Student: How does a nanobody hold a surface where greasy leucines sit right beside charged arginines and acidic side chains? That is the problem at this site on an Mth938-like domain-containing protein.

The target sequence is: MADSEPRAPAAGVPQVIQSYGGGGFRVAGQRHKGSLILHPRRAEPWPVAAGSDISLESLKGLLARDNAVEMLLVGCGPRFLAPPKDIAQAVRAAGAGLEWMTTAAACRTWNLLLVDERAVIAALIAVE

The starting nanobody is: QVQLVETGGGLVQAGGSLRLSCAASGNTSSIVDFGWFRQAPGKQRELVAAIFGTGFTLYADSVKGRFTISRDNTKGSVYLQMNSLKPEDTAVYYCAAIGEDSVDFLDGYWGRGTQVTVSS

The two are predicted to dock like this:
């Protein structure tokens, strides 16, 4: 398996968001349905449909797997919802920053952060 | 149409400070986020700082702790306070603005730039 999906530009290509809406995202020339986890050079599905469904369990694997994570950026949907206190505490305990905003703002923020190839992970709730 | 005009650039000695201002005019109600970018001779334009409609601010690592972005919604102005300036901060500084429908500042509105020169 060396081409198109893992062997194509998507593996190691900067995951620039080109658009969002319609229940998904277009990132690095690829369409993704549903909510999305972005790493600087790869994307994975995030099976969380709405901002109100975001839980620590849905995010904590990102903190445990990557000791180098400098910032977790969360796009919580079309309207701002305050982050649950347990999520904020867990991110701080892992030594990372938490930035929590609407999905639209998170997409713009992600594209700017990606330029510097920082240790950033984004978790983005899909919006219509 | 939105127009952005930067002011406050100039020559300053290393260790000094400058405050850049960006005045937005025209159809500004559609703007949600502002950014300051800079371009040194022979280099690509790079992000310096951004301020989002949510209040979130973002800084390049090279300026974090030295520069502060702010906005005055009453005046429609955005500022960049630059402290502890270094010769490597020498560049043309651009103000940029973006509306809700875009995900990339490069597709937004841009000022013409103001020169900042930091002498040693």
């Amino acid at each position: 398996m060396a081409d198109s999906e893992p062997r194509a530009p998507a593996a190691g290509v900067p995951q620039v968001i080109q658009s969002y809406g319609g229940g998904g995202f277009r990132v690095a020339g690829q369409r993704h349905k549903g909510s999305l986890i972005l790493h600087p050079r790869r994307a994975e599905p995030w099976p969380v449909a709405a901002g109100s469904d975001i839980s620590l369990e849905s995010l904590k694997g990102l903190l445990a797997r990557d000791n180098a994570v400098e910032m977790l950026l969360v796009g919580c949907g079309p309207r701002f919802l305050a982050p649950p206190k347990d999520i904020a505490q867990a991110v701080r305990a892992a030594g990372a920053g938490l930035e929590w905003m609407t999905t639209a703002a998170a997409c713009r923020t992600w594209n700017l952060l990606l330029v510097d190839e920082r240790a950033v992970i984004a978790a983005l709730i899909a919006v219509e | 149409q939105v127009q952005l005009v930067e002011t406050g650039g100039g020559l300053v000695q290393a260790g000094g400070s400058l405050r850049l201002s960006c005045a937005a005019s025209g159809n500004t109600s559609s703007i949600v986020d502002f950014g300051w970018f800079r371009q040194a001779p022979g280099k690509q334009r790079e992000l310096v700082a951004a301020i989002f409609g949510t209040g979130f601010t973002l800084y390049a690592d090279s300026v974090k702790g030295r520069f502060t972005i702010s906005r005055d919604n009453t005046k429609g102005s955005v500022y960049l306070q630059m402290n502890s300036l270094k010769p490597e901060d020498t560049a043309v500084y651009y103000c940029a603005a973006i509306g809700e429908d875009s995900v990339d500042f490069l597709d937004g509105y841009w000022g013409r730039g103001t020169q900042v020169t930091v002498s040693s």

Tutor: It has to cover nonpolar surface without stranding charges away from water or a partner. All structures and binding changes here are computed predictions, not laboratory measurements. Numbering is sequential along each chain rather than by an antibody scheme, and each trial is compared with the parent sequence, the best design up to that point.

Student: What does V103T do in the binder's CDR3?

Tutor: It is predicted to destabilize the complex greatly. Valine rests against target Q18 and Y20, with a backbone hydrogen bond to N111, whereas the threonine variant cannot be placed reliably. The two side chains have nearly the same shape, so trading a methyl for a hydroxyl is the likely cost.

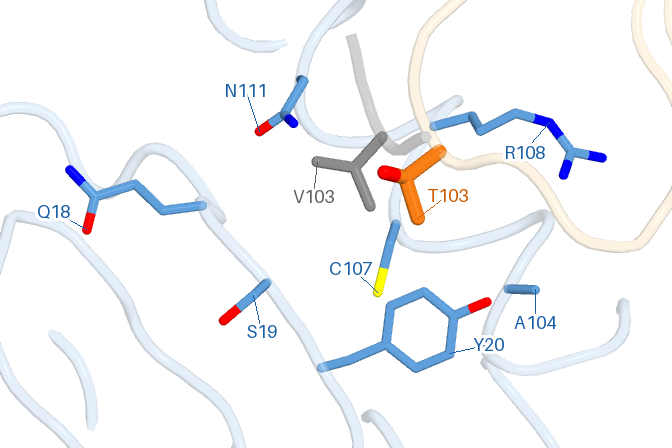
V103T near target Q18, Y20 and N111, with the old side chain gray, the new one orange and target residues blue. Here and below, any dashes link polar atoms that lie close in one sampled model; only those that persist from model to model count as bonds in the text.

Student: And L58K, in CDR2?

Tutor: This change is predicted to destabilize the complex severely. Leucine lies against target L112 and L113, and with lysine the binding geometry becomes uncertain. A charged amine probably makes a poor cover for those leucines.

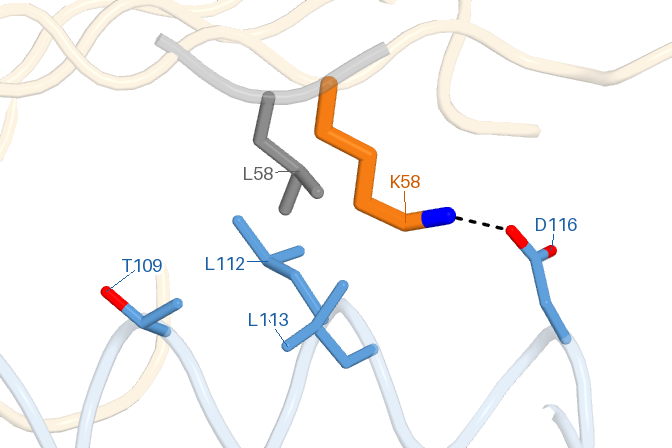
L58K beside target T109, L112, L113 and D116.

Student: What about S102Q in CDR3?

Tutor: Predicted stability is about the same, so serine stays. Both side chains only graze target R108, and glutamine's extra reach finds no new partner.

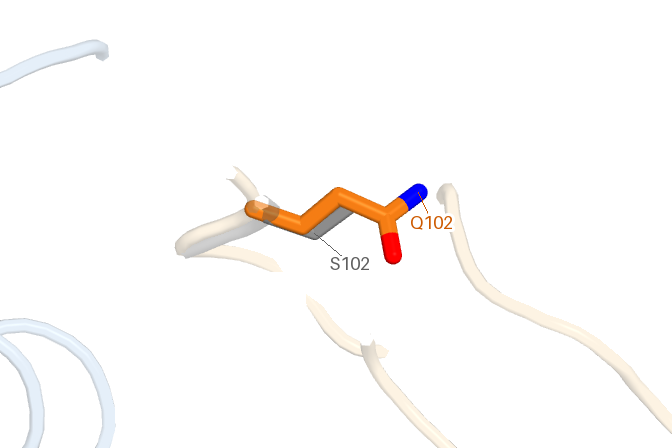
S102Q, with no target residue close enough to be drawn.

Student: How does D104L fare in the same loop?

Tutor: It is predicted to stabilize the complex, and it joins the parent sequence. Aspartate has no lasting contact, while leucine settles against target N111, although binder F56 loses touch with target M101. Leucine may help by covering surface without the cost of stripping water from a charge.

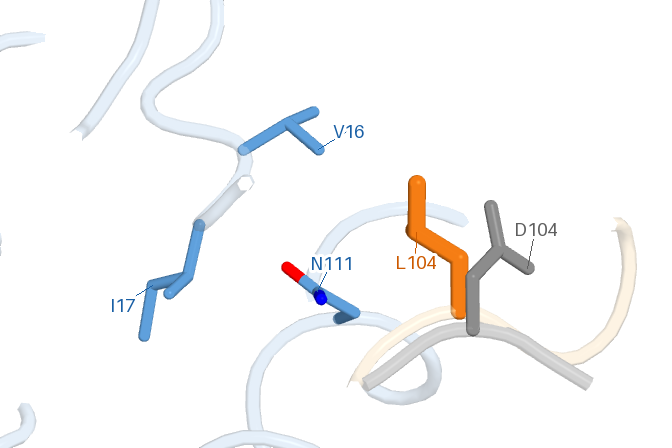
D104L near target V16, I17 and N111.

Student: What happens with F56V in CDR2?

Tutor: A large destabilization is predicted. The ring lies against target E99 and T109, and with valine no dependable arrangement emerges. Valine is probably too short to span that surface.

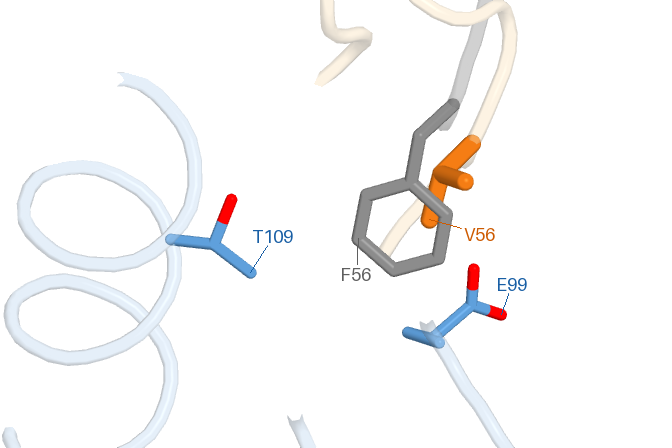
F56V beside target E99 and T109.

Student: And F105P in CDR3?

Tutor: Proline is predicted to destabilize the complex. Phenylalanine contacts target L112, but the variant's placement is uncertain. Proline both removes the aromatic ring and restricts the backbone, and either could be responsible.

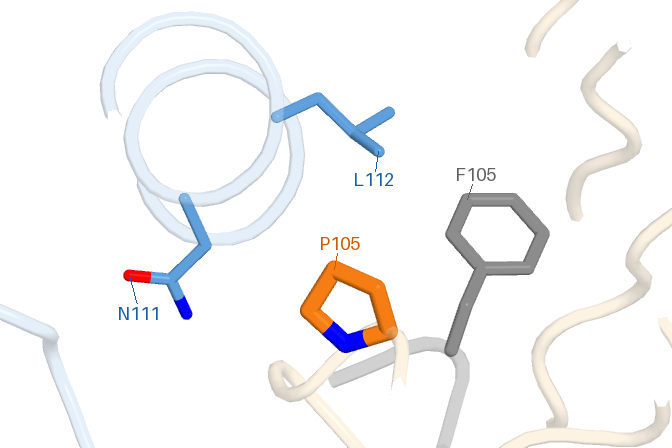
F105P near target N111 and L112.

Student: What does D33S do in CDR1?

Tutor: It is predicted to destabilize the complex sharply. Aspartate sits against target R108 and forms a salt bridge with it, while serine leaves no trustworthy binding mode. A short, neutral hydroxyl presumably cannot replace that charge pairing.

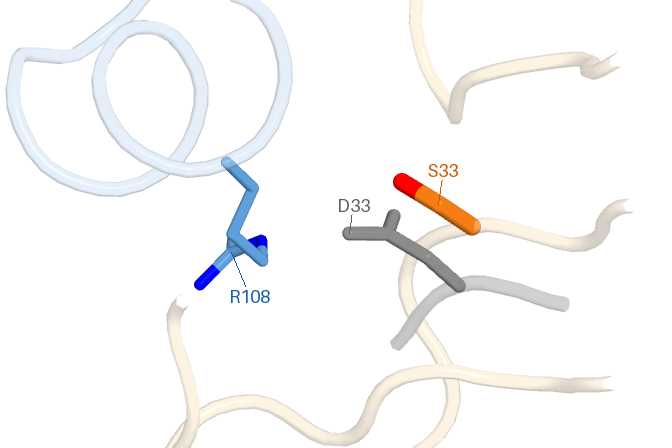
D33S beside target R108.

Student: How about V103I in CDR3?

Tutor: The prediction is a less stable complex. In the parent sequence, valine touches target Q18, Y20 and C107 and has its backbone hydrogen bond to N111. Isoleucine keeps Q18 and Y20 and adds I17 and S19, but loses C107 and the hydrogen bond. Its extra bulk may push the loop out of position, so touching more residues need not mean fitting better.

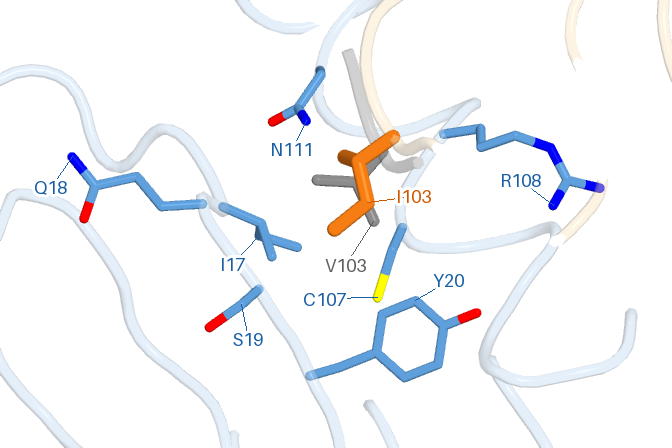
V103I among target I17, Q18, S19, Y20, C107 and N111.

Student: What comes of L104S, next door?

Tutor: It is predicted to destabilize the complex, so leucine remains. The contact with target N111 disappears, and serine, like the original aspartate, finds no steady partner. This suggests that leucine contributes something of its own beyond removing a negative charge.

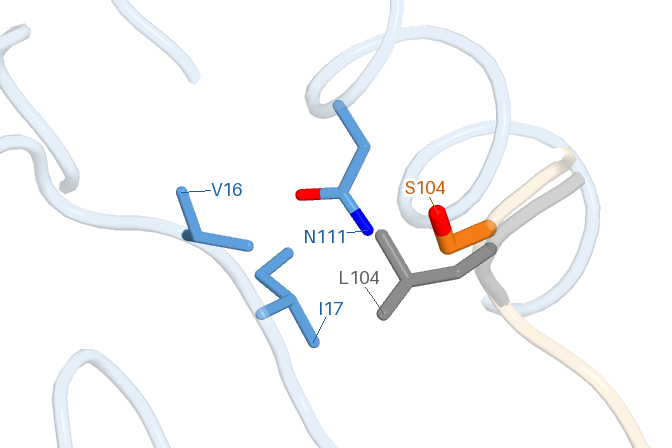
L104S near target V16, I17 and N111.

Student: And F52I in CDR2?

Tutor: This change is predicted to stabilize the complex greatly, and it is carried forward. Phenylalanine contacts target R108, T109 and L112, whereas isoleucine meets A105 instead. Elsewhere, binder V32 comes against target R108, and binder F56 regains target M101. Binder D61 loses its salt bridge with target R118 but also escapes the like charge of target D116, and binder E100 loses a backbone hydrogen bond to target Y20. The smaller side chain may let the nanobody reseat itself, though the contacts do not single out which shift matters.

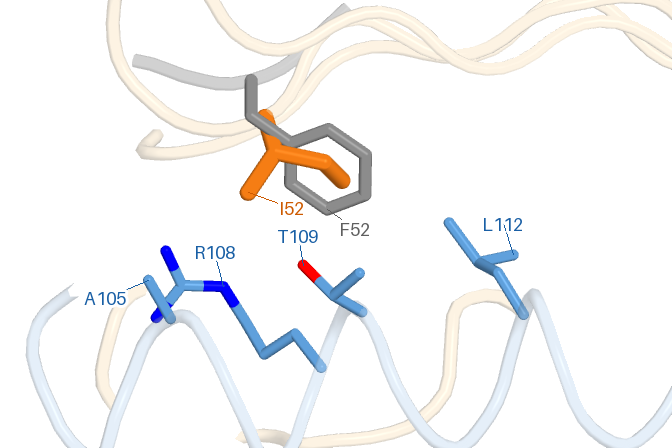
F52I near target A105, R108, T109 and L112.

Student: What does V32D do in CDR1?

Tutor: It is predicted to destabilize the complex. Valine leans on target R108, but aspartate only brushes it and forms no salt bridge, although the backbone hydrogen bond from binder E100 to target Y20 returns. Another carboxylate beside binder D33 may bring repulsion or a desolvation cost with little in return.

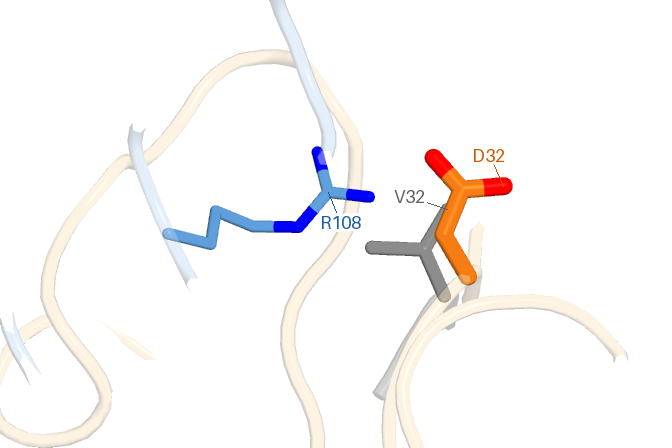
V32D beside target R108.

Student: And V32A?

Tutor: Predicted stability is essentially unchanged, and valine is kept. Alanine also only brushes target R108 and restores the same hydrogen bond. Since its contacts resemble aspartate's, the V32D penalty more likely comes from the charge than from losing valine's contact.

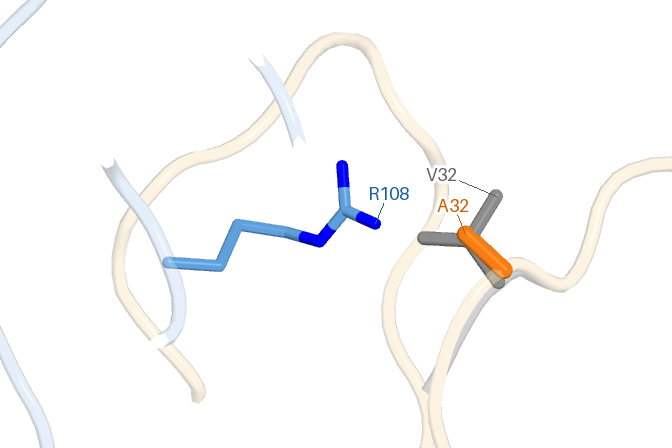
V32A beside target R108.

Student: What about V103D in CDR3?

Tutor: Aspartate here is predicted to destabilize the complex strongly. It still touches target Y20 but loses Q18 and the backbone hydrogen bond to N111, and binder D61 again approaches the negative target D116. Taken with threonine and isoleucine, this points to a spot that is selective for both nonpolar character and size.

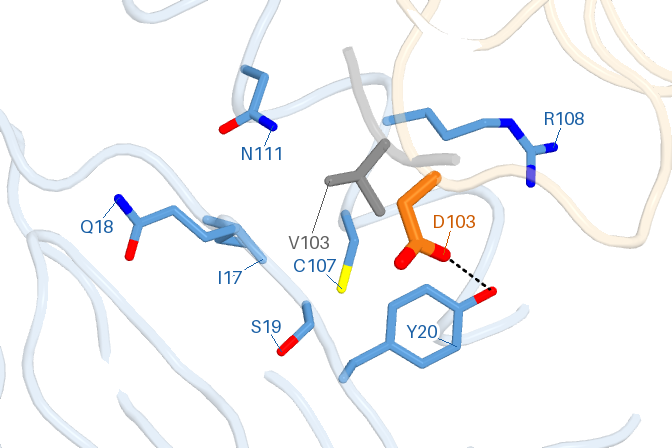
V103D among target Q18, Y20, C107 and N111.

Student: How does F56Y fare in CDR2?

Tutor: It makes little difference to predicted stability, so phenylalanine stays. Either ring lies against target E99, M101 and T109, and the added hydroxyl seems to be tolerated without contributing.

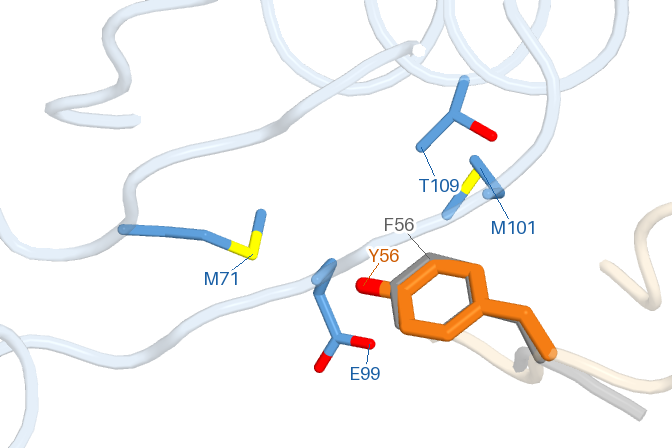
F56Y near target M71, E99, M101 and T109.

Student: And S102T in CDR3?

Tutor: The complex is predicted to be about as stable as before, and the change is not kept. Threonine, like serine and glutamine, merely skims target R108, so this position appears to matter little.

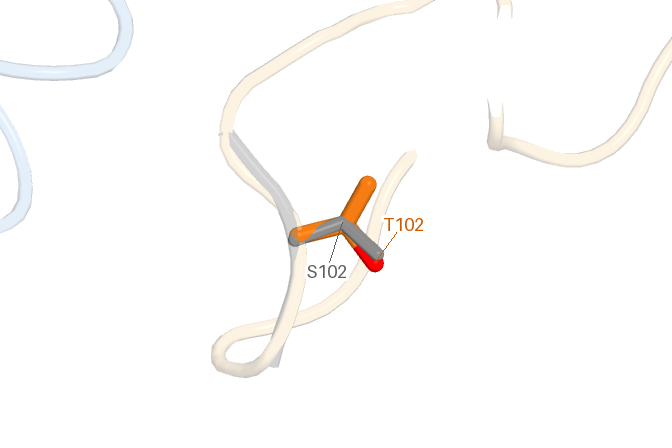
S102T, with no target residue near enough to show.

Student: What happens with F56Q in CDR2?

Tutor: Glutamine is predicted to destabilize the complex. It keeps target M101 and hydrogen bonds to the backbone of W100, but gives up E99 and T109. Binder L58 also moves from target L112 and L113 to T109. The new hydrogen bond apparently cannot repay the loss of a broad ring, which fits the valine and tyrosine results.

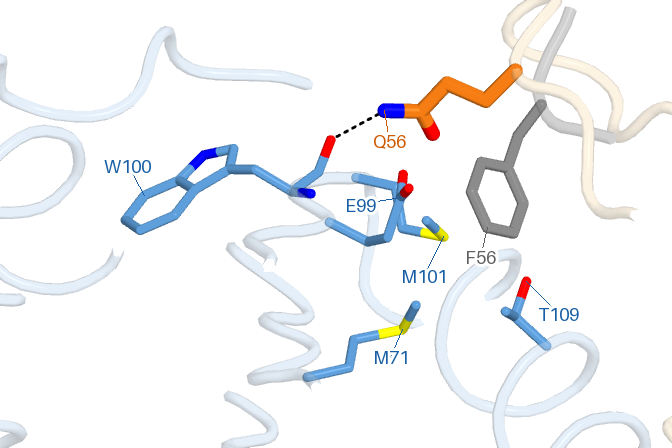
F56Q near target E99, W100, M101 and T109.

Student: Which design comes out best overall?

Tutor: The one carrying F52I and D104L. Together they are predicted to stabilize the complex greatly relative to the start, although confidence in the modelled interface is only moderate.

Its sequence is: QVQLVETGGGLVQAGGSLRLSCAASGNTSSIVDFGWFRQAPGKQRELVAAIIGTGFTLYADSVKGRFTISRDNTKGSVYLQMNSLKPEDTAVYYCAAIGEDSVLFLDGYWGRGTQVTVSS

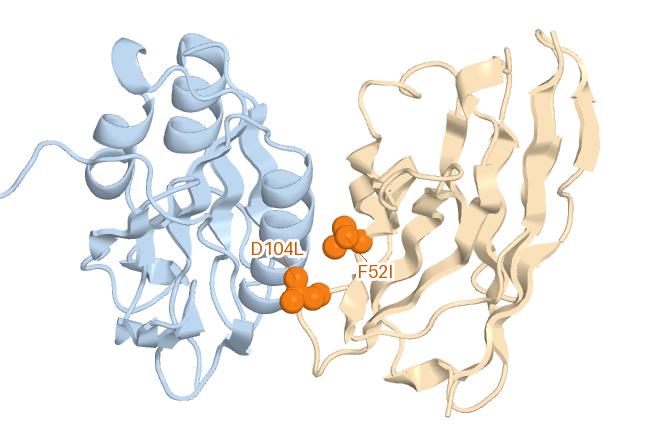
The whole final complex, with the target pale blue, the binder pale orange and the side chains from F52I and D104L as orange spheres.

Student: So what does this target want from a binder?

Tutor: The predictions favor well-fitted nonpolar contacts around a specific charge pair, binder D33 with target R108. In CDR2, they favor isoleucine over phenylalanine at 52, facing target A105, an aromatic ring at 56 across target E99, M101 and T109, and leucine at 58 against target L112 and L113. In CDR3, they favor valine at 103 against target Q18 and Y20, with its backbone hydrogen bond to N111 intact, leucine at 104 against target V16 and N111, and phenylalanine at 105 on target L112.

Binder position 102 tolerates the neutral polar residues tried, and 32 accepts valine or alanine. The predictions discourage lysine at 58, aspartate at 32, serine at 33, losing the ring at 56, polar residues at 103 or 104, extra bulk at 103 and proline at 105. Even beside an arginine, they favor an acidic side chain only where it is placed to make the salt bridge.